Side-chain changes in a minibinder against archaeal elongation factor 1-beta

The binder covered a patch of strands and loops on archaeal elongation factor 1-beta, where acidic and polar side chains lay beside a proline and a hydrophobic stretch containing a phenylalanine. All structures and outcomes described here were predicted computationally, and none was tested in the laboratory.

Target sequence: MAEVIITFKVMPDSPETDMEELEKTVKEKISKFAGKAEFKSNLEEIAFGLKAFNITFVMDENKGSTDSLESDITNLENVNSVEVTDIRRALG

Starting minibinder, 89 residues: SSARRRELIDRIINATALYPSMFAHQVRRRYRRLKAERRRARGLPPEGDEEDPEAFRRAYEEWVGSDALRRMLASFLDYVGELIRRLLQ

Co-folded model of the target and the binder:
Amino acid sequence: MAEVIITFKVMPDSPETDMEELEKTVKEKISKFAGKAEFKSNLEEIAFGLKAFNITFVMDENKGSTDSLESDITNLENVNSVEVTDIRRALG
Amino acid sequence: SSARRRELIDRIINATALYPSMFAHQVRRRYRRLKAERRRARGLPPEGDEEDPEAFRRAYEEWVGSDALRRMLASFLDYVGELIRRLLQ
Repeated sequence: MAEVIITFKVMPDSPETDMEELEKTVKEKISKFAGKAEFKSNLEEIAFGLKAFNITFVMDENKGSTDSLESDITNLENVNSVEVTDIRRALG
Repeated sequence: SSARRRELIDRIINATALYPSMFAHQVRRRYRRLKAERRRARGLPPEGDEEDPEAFRRAYEEWVGSDALRRMLASFLDYVGELIRRLLQ
């Protein structure tokens, strides 16, 4: 089995960021990168109205590093940062 | 309780560290946009390696004078103020 399960924490640049639209945009970028459209996500309260979302997805181990995907997401107009908070192998 | 006070202090410190990061990103975002607009006005692609001091000056002034900054600062101060009030109970 050659799949990995990865979790990103995406921090917006403002407490006023439309988190629904950001999540949609991020899901589209991940889906294009990983070739799959299955996600688990949740919103996390951070501070002073600032929220982040955590998103878990599966990708083929052979795709290598997620560095380009992380960069694409970080370069979005309304994103402060992206952090990889978990990586684990999928067992079959 | 001591655990409750520790949690409140940690939240204040975390918010204090986050706020400058948000400020910096807001300036950077405006700089990218204004630099791209000025490049387009000169018939160039929006992306470029050269720095643009005038775009940066405008970006900083735009952010500092914005209602968005005032609202973000107010939200930050309200959050920290409430946590300090709870800490002193």

The binder met this surface with its first and third helices. Each step below made one or more mutations in the parent sequence, meaning the best design up to that point, and compared the variant with it. Mutations were carried forward only when they improved on the parent.

The first step was Y79M, in helix 3, where the binder's tyrosine rested against target residues Ala47 and Phe48. The variant scored far below the parent sequence. It could not be placed on the target with confidence, which suggested that a flexible methionine was a poor substitute for the broad aromatic ring.

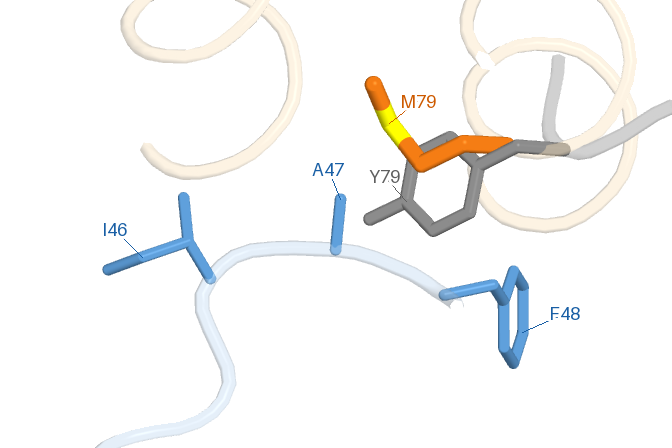
Y79M is shown near target residues Ile46, Ala47 and Phe48, with the old side chain in gray, the new one in orange and the target's residues in blue. Throughout, dashed lines are the polar contacts of just the one model drawn; the description keeps to bonds found in a majority of the models.

H25Y changed a helix 1 histidine that touched the target's Asp13, Val79 and Asn80 and hydrogen-bonded to the backbone of Val79. This was predicted to diminish binding sharply. No reliable bound arrangement emerged, perhaps because tyrosine was too long to fit the site and reproduce that hydrogen bond.

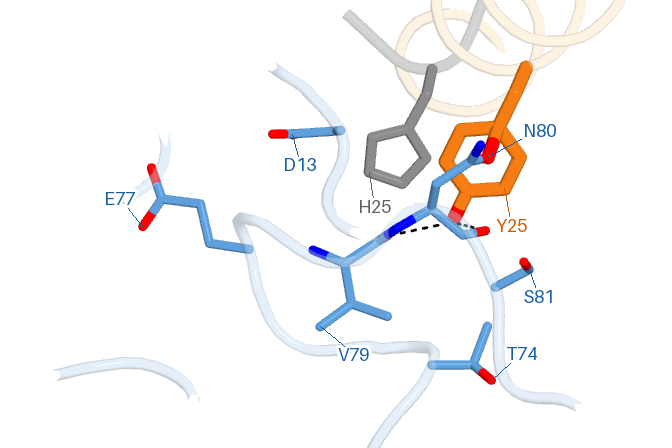
H25Y is shown with target residues including Asp13, Val79 and Asn80.

S75R replaced a helix 3 serine that only grazed the target's Phe48. The modelled interaction got stronger, and the mutation entered the parent sequence. Arginine lay against both Pro15 and Phe48 of the target, so its long side chain probably covered nonpolar surface that serine could not reach.

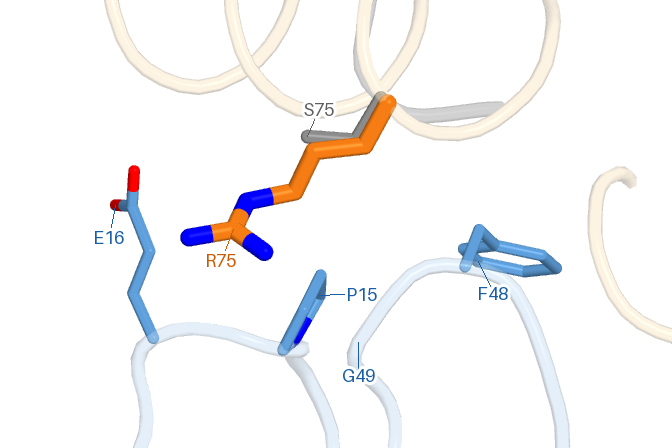
S75R is shown beside the target's Pro15, Glu16, Phe48 and Gly49.

Next came L18I, at a helix 1 leucine in contact with the target's Phe48. It scored about level with the parent, so leucine stayed. Isoleucine preserved the contact, apparently serving as well as its isomer. The binder's Tyr19 also settled against Phe48 and its Arg29 hydrogen-bonded to the backbone of target Glu77, without a net benefit.

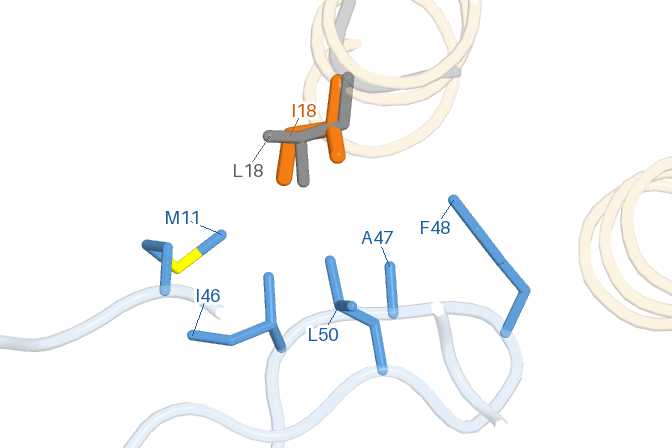
L18I is shown with target residues including Ile46, Phe48 and Leu50.

F76R altered a helix 3 phenylalanine that also leaned on the target's Phe48. The mutation was predicted to be very harmful, and it left no dependable model of the complex. Trading a hydrophobic ring for a charged group likely disrupted the packing around Phe48.

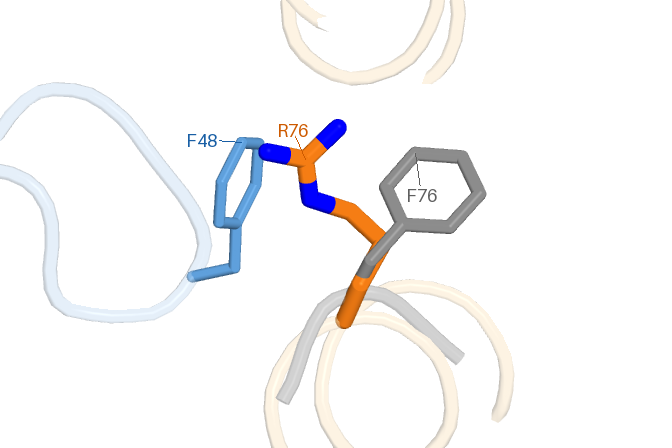
F76R is shown near the target's Phe48, with the variant overlaid on the earlier design's pose.

In R71V, the residue replaced was a helix 3 arginine that lay along the target's Glu16 and formed a salt bridge with it. The modelled interaction got much weaker. Valine still touched Glu16 but could not pair with its charge, a likely source of the loss. The binder's Arg75 took up a salt bridge to Glu16 and its Leu18 reached target Leu50, but these did not compensate.

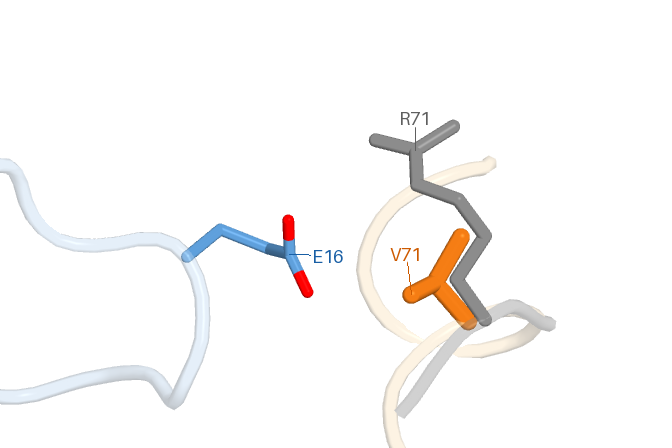
R71V is shown next to the target's Glu16.

A15K put lysine in place of a helix 1 alanine that sat against the target's Phe48. This variant fell far below the parent in score, and its position on the target was uncertain. A long, charged side chain was probably hard to accommodate where a methyl group had met the ring.

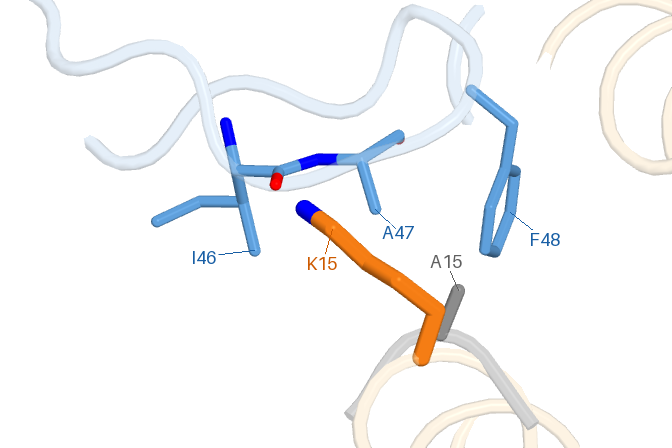
A15K is shown near the target's Ile46, Ala47 and Phe48, with the variant superimposed on the earlier design's pose.

A15T exchanged the same alanine, beside target Phe48, for threonine. It was expected to hurt binding, though less than lysine. Threonine touched the target's Ala47 as well as Phe48, but added contact need not mean better fit. Its branched, polar side chain may have crowded a spot suited to something small and nonpolar.

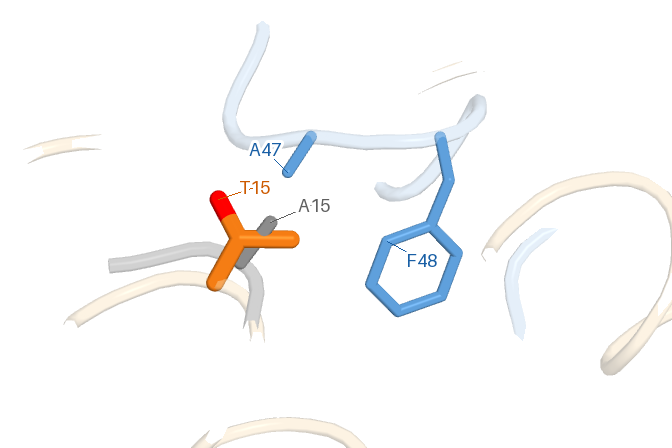
A15T is shown against the target's Ala47 and Phe48.

The double mutation A15T/R71A changed both that alanine on target Phe48 and the arginine paired with target Glu16. Together they were predicted to diminish binding greatly, and no trustworthy complex resulted. Since A15T alone had cost less, removing the arginine probably added to the damage.

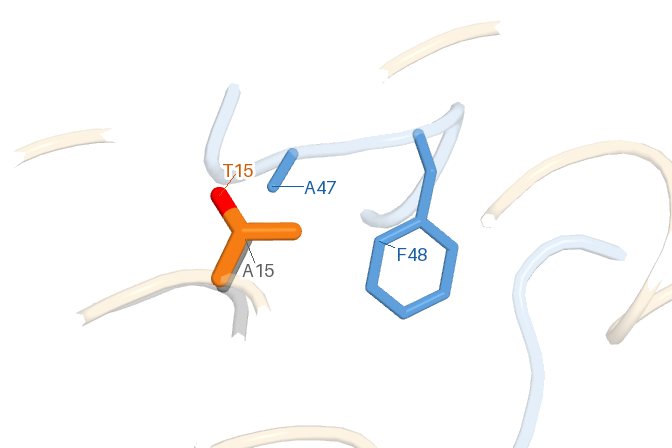
A15T, from the A15T/R71A variant, is shown with the target's Ala47 and Phe48.

L18M returned to the helix 1 leucine bordering the target's Phe48. The variant scored below the parent. Methionine contacted target Ile46 and Leu50 instead, while the binder's Met22 gained contact with Phe48 and lost it with target Asn80. A branched side chain that stayed on Phe48, as leucine and isoleucine did, seemed to suit position 18 better.

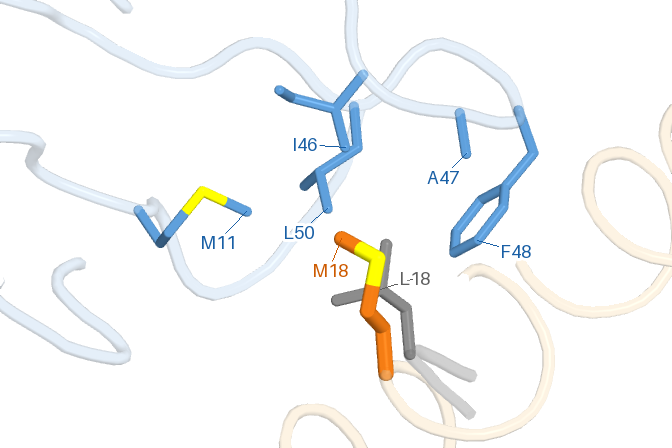
L18M is shown among target residues including Ile46, Phe48 and Leu50.

Y19F/R29K combined two helix 1 mutations. The tyrosine had only brushed the target's Phe48, while the arginine formed a salt bridge with target Asp13 and touched Glu77. The pair was predicted to boost binding, and both joined S75R in the parent sequence. Phe19 now rested on Phe48, Lys29 kept the arginine's contacts, and the binder's Arg75 lost touch with Phe48. Closer aromatic packing was a plausible explanation, but neither mutation was tried alone, so the credit could not be assigned.

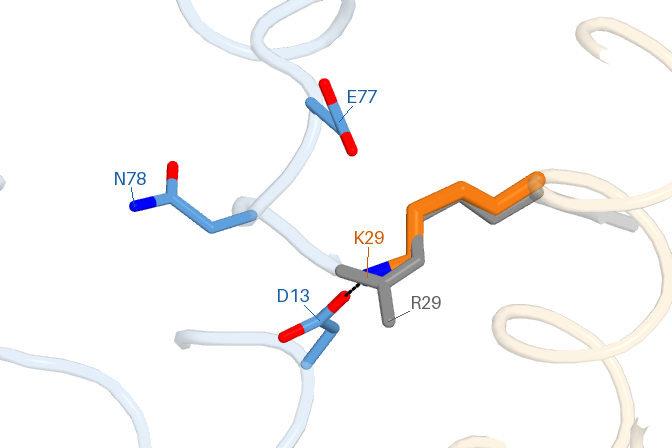
R29K, from the Y19F/R29K variant, is shown near the target's Asp13, Glu77 and Asn78.

R75M replaced the helix 3 arginine that now lay against the target's Pro15. The swap was predicted to be harmless but offered no gain, and arginine was retained. Methionine covered Pro15 too, supporting the idea that reach mattered more than charge here.

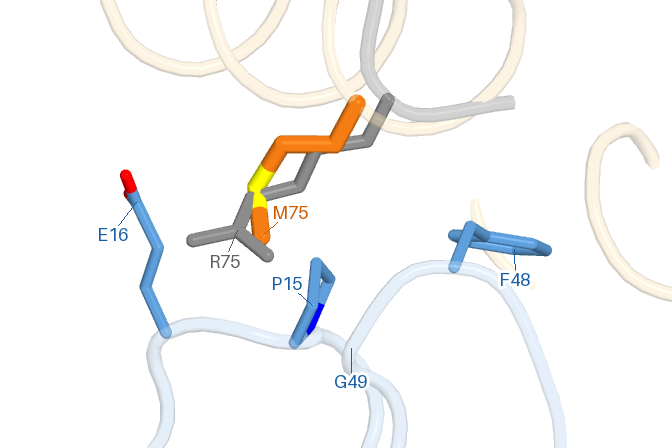
R75M is shown beside the target's Pro15, Glu16, Phe48 and Gly49.

R71E reversed the charge of the arginine bridged to the target's Glu16. The modelled interaction got weaker. Two negative groups now sat close together and presumably repelled each other, although the binder's Arg75 gained a salt bridge to Glu16 and contact with target Phe48. The contacts did not explain why valine, tried in an earlier parent, had cost more.

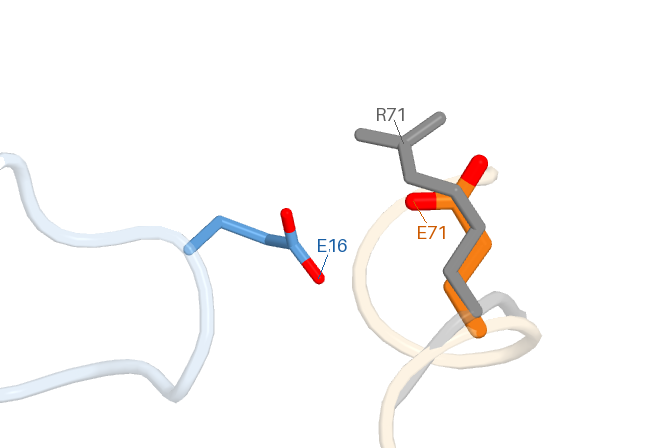
R71E is shown next to the target's Glu16.

K29Y/Y79M changed the lysine that paired with target Asp13 and touched Glu77, along with the tyrosine on target Ala47 and Phe48. The combination was expected to hurt badly, and it yielded no confident placement. Y79M had been enough to do this in the starting design, so the effect of K29Y remained unknown.

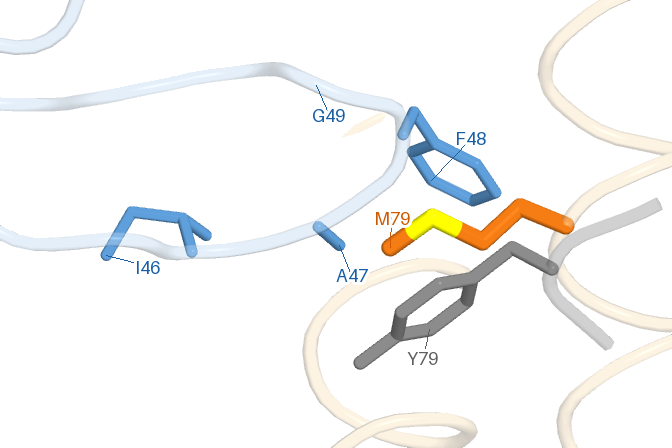
Y79M, from the K29Y/Y79M variant, is shown with the target's Ile46, Ala47, Phe48 and Gly49.

M22L altered a helix 1 methionine nestled among the target's Asp13, Leu50 and Asn80. It scored above the parent and was kept. Leucine held those contacts and added target Phe48, suggesting that its branched shape filled the space between them better.

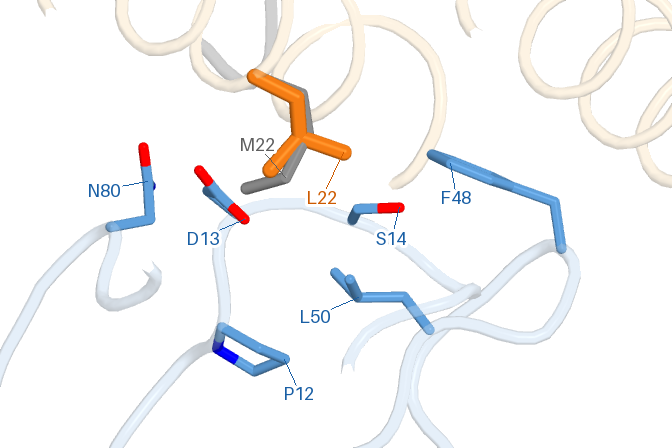
M22L is shown with target residues including Asp13, Phe48, Leu50 and Asn80.

S2E changed a serine at the beginning of helix 1 that had no consistent contact with the target. Predicted binding was essentially unchanged, and serine stayed. Glutamate made no lasting contact either, as might be expected so far from the interface.

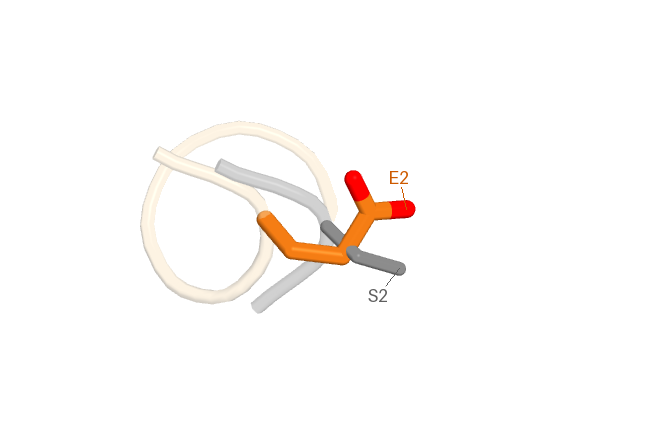
S2E is shown, with no target residue near enough to be drawn.

The best design overall carried Y19F/M22L/R29K/S75R. It scored far above the starting sequence, and its interface was predicted with confidence.

Final sequence: SSARRRELIDRIINATALFPSLFAHQVRKRYRRLKAERRRARGLPPEGDEEDPEAFRRAYEEWVGSDALRRMLARFLDYVGELIRRLLQ

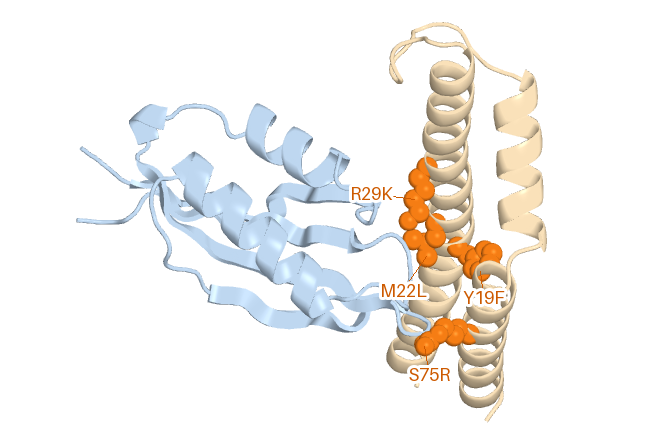
The whole final complex is shown with the target in pale blue, the binder in pale orange and the side chains of Y19F/M22L/R29K/S75R as orange spheres.

Taken together, the predictions favored a binder that enclosed the target's Phe48 in closely fitting hydrophobic side chains: a small alanine at position 15, leucine or isoleucine at 18, leucine at 22, and aromatic rings at 19, 76 and 79. The target's Pro15 was covered by the binder's Met72 and a long side chain at 75, either arginine or methionine.

Around this core, the favored design paired Arg71 with target Glu16 and Lys29 with target Asp13. Its His25 hydrogen-bonded to target Asp13 and the Val79 backbone, while Ser21 and Gln26, which were never varied, bonded to target Asn80 and Asp13 respectively. The predictions argued against enlarging position 15, placing methionine at 18 or tyrosine at 25, removing the ring at 76 or 79, and giving up the positive charge at 71.